Client: My target is a four-helix bundle protein from the DPANN group. Where does my 89-residue minibinder sit on it?

Target: MVQNFKNLRVYQDAYALARDIYKATESLKGNYRIKDQIGGSSTSICTNLAEMSSFENKNQQKQKISTCIGEANETEFWLDFYRDVGHLTEEKHKEFLNKLKPIRMSLFKLLGAIKKDRECSKMNE

Starting binder: MKKDKKELIKFAKEIKKFAKEMEDPLIKLYKMLLKIFQRMIQEASDDDDYEIPEKVNRKLSKYVRKILREPVEVIDELEEIMEELKKRR

Here is the predicted structure of the unmutated complex.
Amino acid sequence: MVQNFKNLRVYQDAYALARDIYKATESLKGNYRIKDQIGGSSTSICTNLAEMSSFENKNQQKQKISTCIGEANETEFWLDFYRDVGHLTEEKHKEFLNKLKPIRMSLFKLLGAIKKDRECSKMNE
Amino acid sequence: MKKDKKELIKFAKEIKKFAKEMEDPLIKLYKMLLKIFQRMIQEASDDDDYEIPEKVNRKLSKYVRKILREPVEVIDELEEIMEELKKRR
Repeated sequence: MVQNFKNLRVYQDAYALARDIYKATESLKGNYRIKDQIGGSSTSICTNLAEMSSFENKNQQKQKISTCIGEANETEFWLDFYRDVGHLTEEKHKEFLNKLKPIRMSLFKLLGAIKKDRECSKMNE
Repeated sequence: MKKDKKELIKFAKEIKKFAKEMEDPLIKLYKMLLKIFQRMIQEASDDDDYEIPEKVNRKLSKYVRKILREPVEVIDELEEIMEELKKRR
């Protein structure tokens, strides 16, 4: 039920990354609109995975996973931007990208599994 | 004069507001590009179909990111100026 998506490794990794990004960016001053963007994109990976796990329809599942992949790309966009404008150190930028890459890879694998009409045991676990 | 410093802070706030408004259409443009990318990968039939959407998204996002830096840097400079003015009272 509600706990099934929380057992997915990709969900746990995305949640931890969103928390780490929040901690790294919560004290930044200046442009709060951009601060909200990275927080929104990083947390949306988690919320879209939860929504995907509740759908029986394959087309709805594909839409939610494709959205998760887009949110991962958006998170990378804002991480690059924060580094470019000096709001994130090179070390933190590298750390977060290294965590985001396997998450993104897992999301593509889930999308591929759904497209092939295979039962995704990770979503049910 | 303290009145003059208060007016300078007011002007800096107005300029900052204008710069923030310049950010919105650029962020909206990026979101539109991302939405197109999401639909293309959703509708693709295999993994090889992702290469072109990813390349286009990466290239266009880089341009949007470069342009977005300018109003953000203006806002950051204005905030530093306002903080310095407040310290001098």

Consultant: The site is almost entirely helical. It includes an aromatic patch at target F77, W78 and F81, acidic residues at E74, D80 and D84, and a stretch formed by S66, I69, F108 and K115. The binder lays two helices across this surface. All the structures and outcomes discussed here are computed predictions, with no experiment behind them. Each mutant is made from the incumbent, the best design so far, and compared with it.

Client: What does E23D/L34A/F37W do to the starting binder?

Consultant: It ranks far lower. All three changes are in the first helix. A34 loses leucine's contacts with target G70 and E74, while D23 keeps the hydrogen bond to target N31. W37 still meets target I69 and N73 and also reaches F108, but nearby binder residues lose some packing. The larger ring may disturb the helix's seating, though no change is isolated.

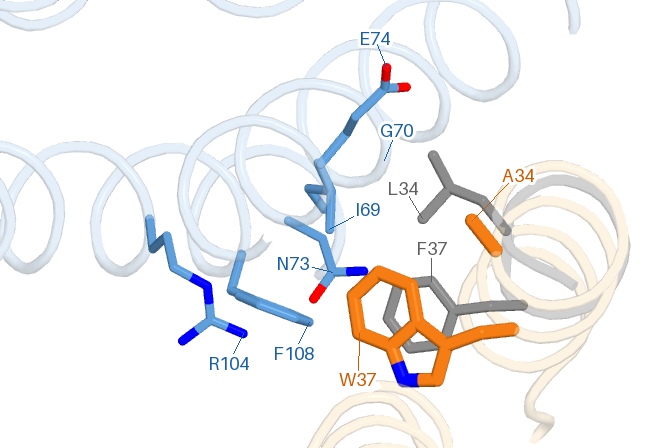
F37W and L34A near target I69, G70, N73, E74 and F108, with old side chains gray, new ones orange and target residues blue. Here and below, any dashes link polar atoms that lie close in one sampled model; the text counts only contacts that most of the models share.

Client: How about L68A/E79Y?

Consultant: Predicted affinity falls sharply, and the binder cannot be placed reliably. In the incumbent, L68 on the second helix rests against target F77, W78 and F81, and E79 meets target G30. Alanine plausibly leaves the aromatic patch poorly covered, although the tyrosine could contribute too.

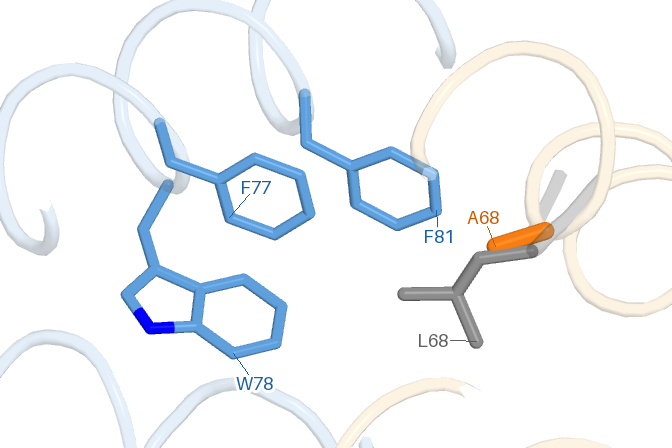
L68A beside target F77, W78 and F81.

Client: And Q42N/L68W?

Consultant: This mutant is far inferior by the score. W68 retains the aromatic contacts and adds target I34. N42, shorter than glutamine, keeps target K62 but loses Q63 and S66. Either that loss or crowding by tryptophan could be responsible; touching more residues need not mean fitting better.

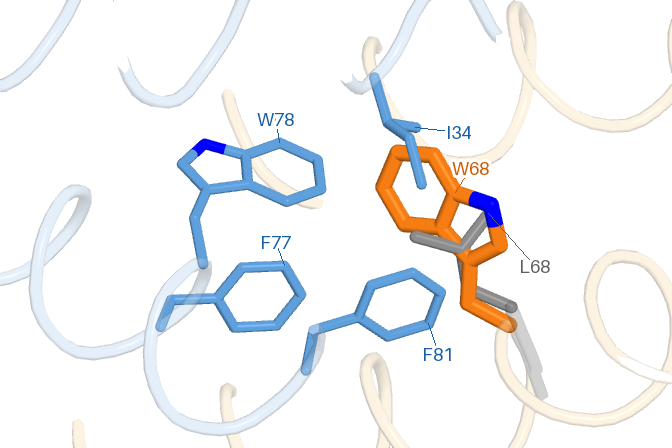
L68W with target I34, F77, W78 and F81.

Client: What happens with Y30V/E54R/E79M?

Consultant: The modelled interaction gets much weaker. V30 keeps target F77 but no longer reaches E74, and M79 still meets target G30. Reversing the charge at binder position 54 removes the salt bridge to target R104 and may introduce repulsion. Packing also thins along the first helix, so the cause may be shared.

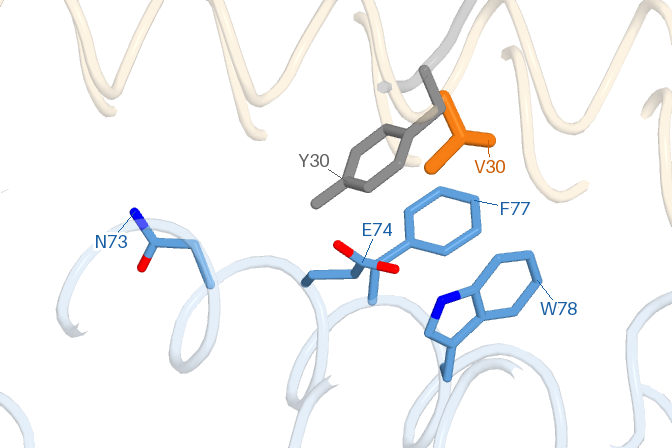
Y30V near target N73, E74, F77 and W78.

Client: Where does E54L/R65D/I75L rank?

Consultant: Far lower. Binder R65 lies across target F77 and F81 while forming salt bridges with D80 and D84, a combination suited to arginine's long chain and positive tip. D65 still touches the rings, but loses the bridges and puts a negative charge near target D84, a likely penalty. L54 also gives up the bridge to target R104, while L75 picks up target Y32.

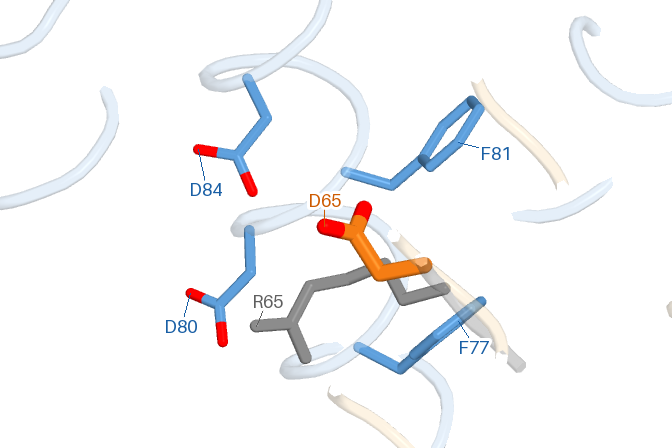
R65D among target F77, D80, F81 and D84.

Client: What about L34M/A44G/V64A?

Consultant: It is predicted to be deleterious. M34 only grazes target G70 and E74, where leucine sits snugly. G44, in the binder's loop, keeps the backbone hydrogen bond to target K115, and A64 settles against target F77. Looser packing or a more flexible loop may outweigh new contacts with target K116.

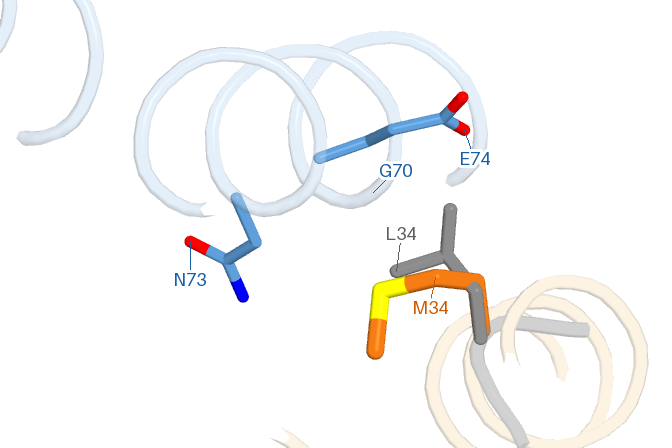
L34M beside target G70, N73 and E74.

Client: How does I41D/R65N fare?

Consultant: It ranks far lower, with no dependable binding arrangement. The incumbent's I41 lies against target S66 and I69, a partly nonpolar spot where aspartate would probably be costly to bury. Neutral asparagine cannot reproduce R65's salt bridges to target D80 and D84. Either change might be enough.

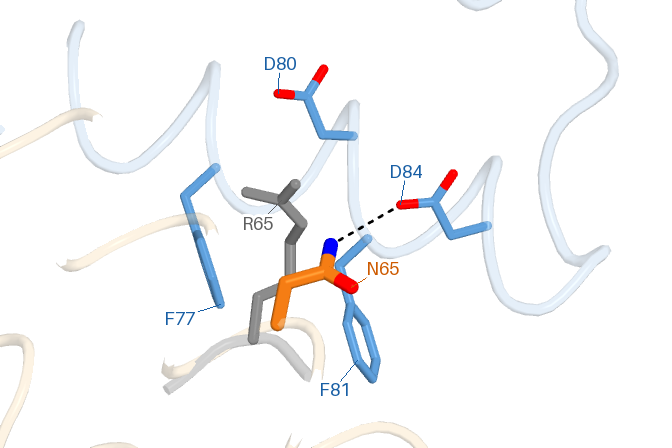
R65N with target F77, D80, F81 and D84.

Client: And I27V/Q42S/E54Q?

Consultant: Predicted affinity falls. V27 holds on to target W78 but loses R33, and the short S42 merely brushes target K62, Q63 and S66. Q54 trades the salt bridge with target R104 for a hydrogen bond to N73. Reduced reach along the first helix is one reasonable explanation.

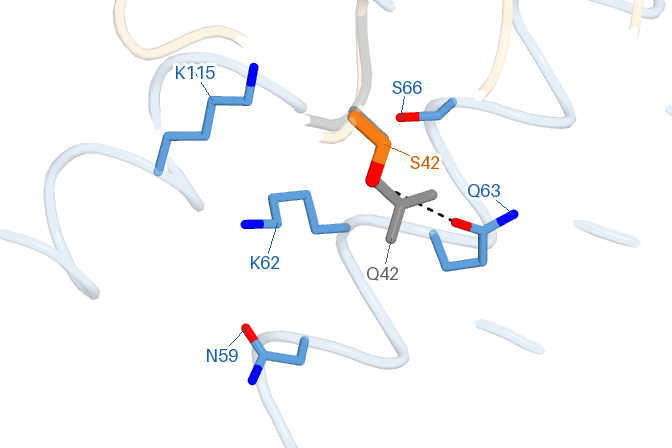
Q42S near target K62, Q63, S66 and K115.

Client: What is the prediction for I27P/F37H/R69A?

Consultant: Strongly deleterious, and the binder's placement becomes uncertain. In the incumbent, I27 contacts target R33 and W78, F37 contacts target I69 and N73, and R69 contacts target V85. Proline may distort the helix right at the interface, but the more polar histidine and shorter alanine cannot be excluded.

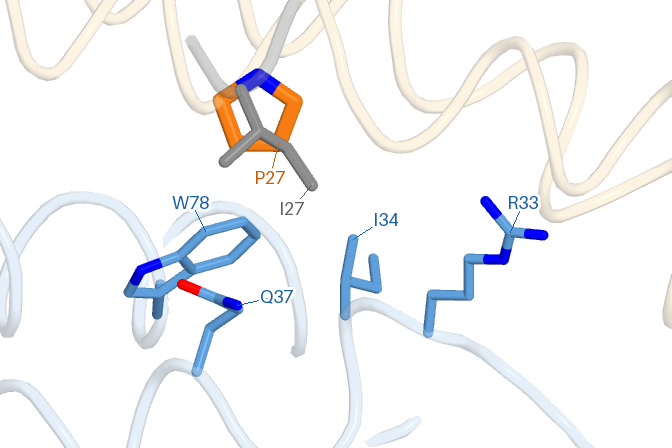
I27P beside target R33, I34, Q37 and W78.

Client: What does E23N/Y50Q/E54D give?

Consultant: A much weaker modelled interaction. N23 loses the hydrogen bond to target N31. Q50 stays against target F108 but lacks tyrosine's hydrogen bond to K115, while D54 preserves the bridge to target R104. Tyrosine may suit position 50 because it offers a ring to one partner and a hydroxyl to the other.

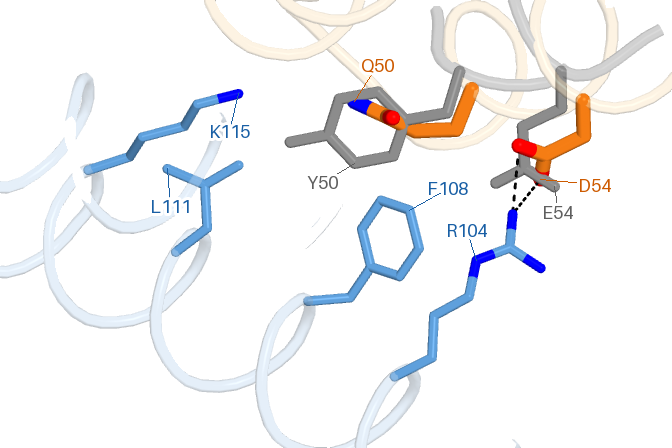
Y50Q and E54D with target R104, F108, L111 and K115.

Client: How about E54N/R65K/L68K?

Consultant: It is far inferior by the score, and no trustworthy pose emerges from which to read new contacts. K65 retains a positive charge, but N54 removes the charge that pairs with target R104. K68 replaces the leucine facing the target's aromatic patch with a charged side chain, which probably pays heavily for leaving water.

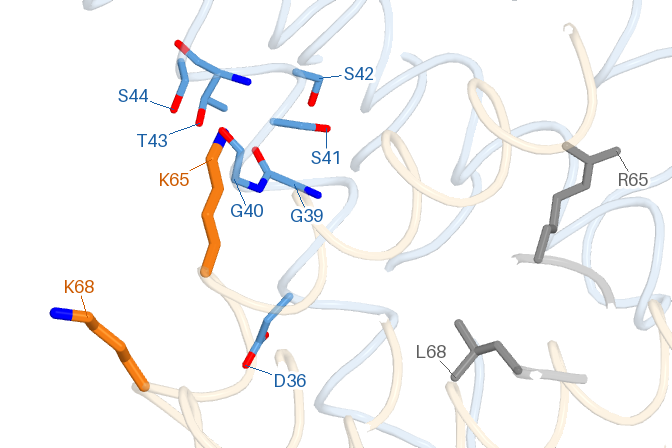
R65K and L68K overlaid on the incumbent's pose, with target D36 and G39 through S44.

Client: And L34T/Q42Y?

Consultant: The pair is predicted to be neutral, so the starting design remains the incumbent. T34 keeps target G70 and loses E74; Y42 keeps target K62 and Q63 and loses S66. Both positions appear to accept quite different side chains, unless the two effects cancel.

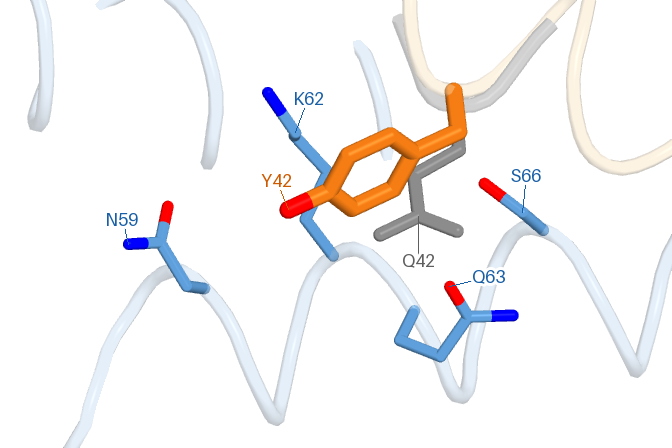
Q42Y near target N59, K62, Q63 and S66.

Client: What happens with Y30V/K31R/L34S?

Consultant: It ranks about level and is not carried forward. V30 keeps tyrosine's partners, target E74 and F77, and adds W78. R31 preserves the salt bridge to target E74, though not the hydrogen bond to Q37, and S34 only skims target G70 and E74. Since Y30V also appears in the much poorer Y30V/E54R/E79M, that result likely depends on its companions.

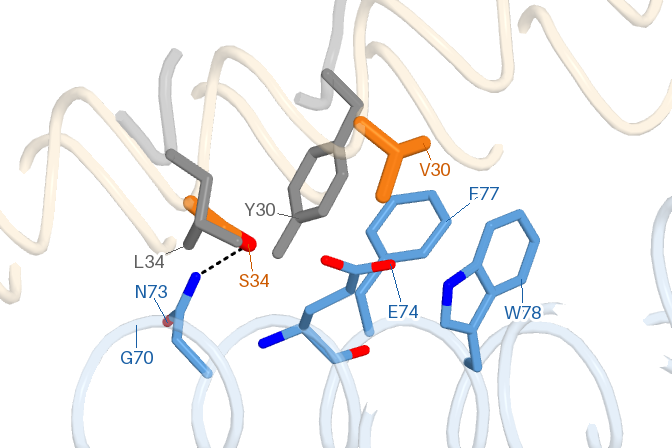
Y30V and L34S with target G70, N73, E74, F77 and W78.

Client: How does N57Y/V64I compare?

Consultant: It ranks higher and becomes the incumbent. On the second helix, N57 hardly reaches target N73, whereas Y57 lies against it. I64, like valine, makes only glancing contact with target F77. Elsewhere, binder I41 gains target F108 and loses S66, and binder F37 loses target I69 and N73. The broad tyrosine ring is the likelier contributor, but the two changes are not separated.

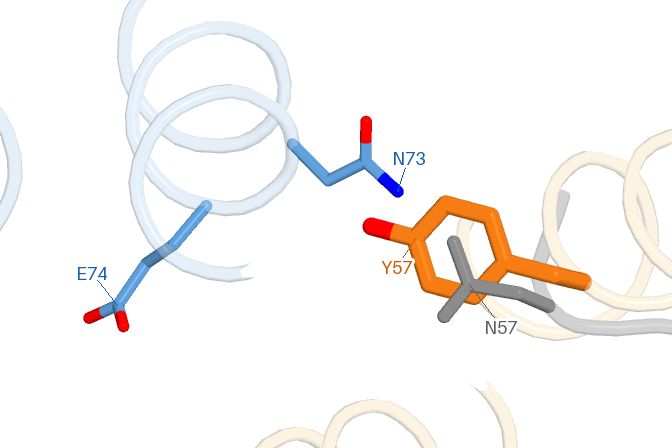
N57Y beside target N73 and E74.

Client: What about Q38L/Y57R/L68N on that background?

Consultant: Predicted affinity falls steeply, and the complex has no reliable geometry. In this incumbent, Q38 sits only lightly by target S66, T67 and G70, whereas Y57 contacts target N73 and L68 contacts target W78 and F81. Polar asparagine probably suits those rings poorly, consistent with the other mutants that replace L68, though losing the tyrosine may also matter.

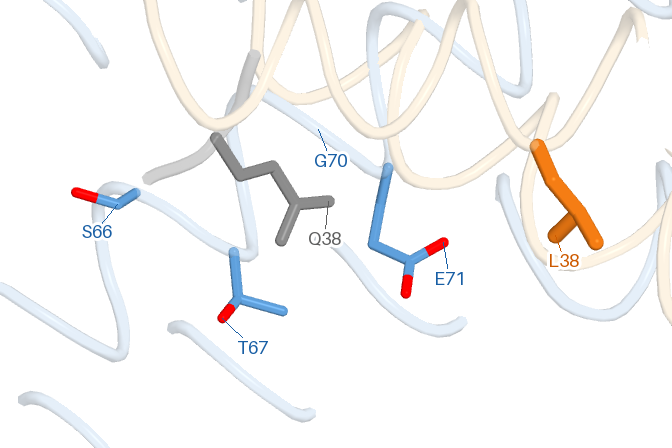
Q38L overlaid on the incumbent's pose, with target S66, T67, G70 and E71.

Client: And Q42L/E54Q/R69K?

Consultant: The modelled interaction is essentially unchanged, and the incumbent stays. L42 keeps target Q63 and S66, adding K62 and a backbone hydrogen bond to K115. Q54 has no lasting partner. K69 leans on target D84, in place of arginine's hydrogen bond to that backbone and contact with V85. The bridge to target R104 thus seems dispensable here, or its loss is offset.

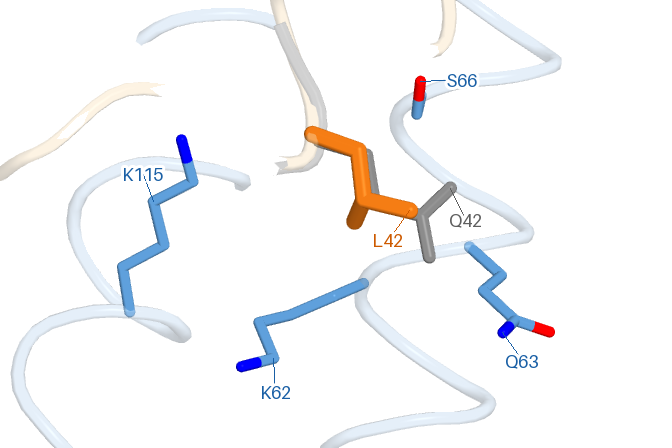
Q42L with target K62, Q63, S66 and K115.

Client: Where does K31Y/S61W rank?

Consultant: Far lower, with no convincing docked arrangement. Binder K31 forms a salt bridge with target E74 and a hydrogen bond with Q37, and tyrosine cannot supply its charge. The small binder S61 already sits against target F77, so tryptophan may not fit there. Both explanations remain inferences.

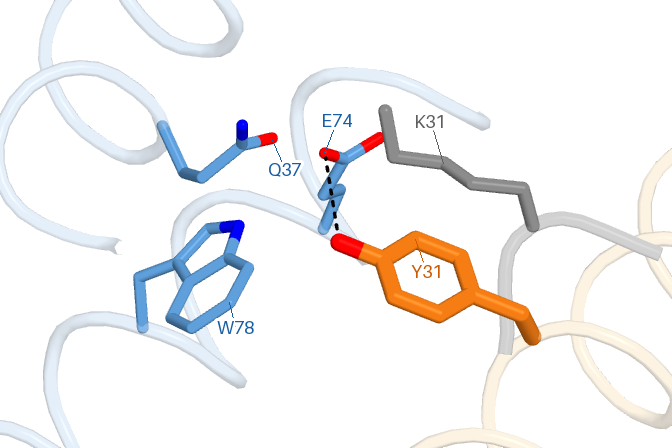
K31Y near target Q37, E74 and W78.

Client: What does F18P/E23L/R69V do?

Consultant: It is superior by the score and becomes the incumbent. V69 gives up the hydrogen bond to the backbone of target D84 but nestles against F81, D84 and V85, so a compact nonpolar side chain may suit this edge of the aromatic patch. L23 loses the hydrogen bond to target N31. Binder L68 regains target F77, binder I41 regains target S66, and binder Y57 adds a hydrogen bond to the backbone of target N73. Position 18 has no stable target contact before or after, so contacts do not explain any role for proline, which usually disrupts helices. No single change can take the credit.

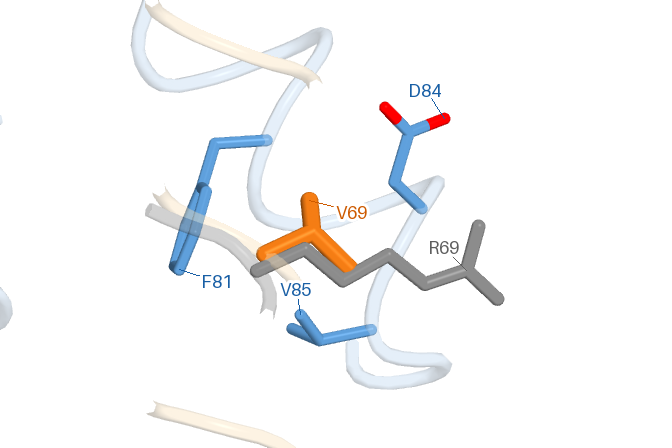
R69V beside target F81, D84 and V85.

Client: Which design is best overall?

Consultant: The one carrying F18P/E23L/N57Y/V64I/R69V. It ranks higher than the start, and its interface is confidently predicted.

Final binder: MKKDKKELIKFAKEIKKPAKEMLDPLIKLYKMLLKIFQRMIQEASDDDDYEIPEKVYRKLSKYIRKILVEPVEVIDELEEIMEELKKRR

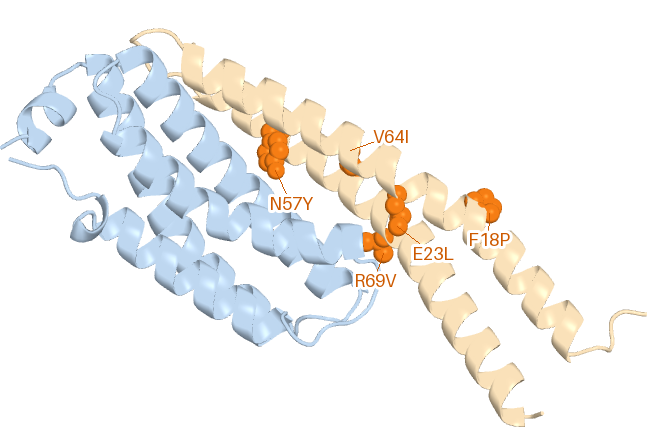
The whole final complex, with the target pale blue, the binder pale orange and side chains that differ from the start as orange spheres.

Client: So what does this target want from a binder?

Consultant: The predictions favor nonpolar cover for target F77, W78 and F81, with positive charges meeting the acids alongside. On the binder's second helix, that means leucine at 68, arginine at 65 for target D80 and D84, and probably a small residue at 61. On the first, it means isoleucine at 27 and 41, and lysine or arginine at 31 for target E74. Binder Y50 links target F108 and K115. Tyrosine at 57 and valine at 69 accompany the gains, although every mutant combines changes, so individual preferences are inferred.

Binder positions 30, 34 and 42 tolerate some variety, and the polar contacts of E23 and E54 can be given up in some combinations. The predictions disfavor mutants that shrink, enlarge or add polarity at 68, remove the positive charge at 31 or 65, or introduce aspartate at 41, proline at 27 or a bulky ring at 61.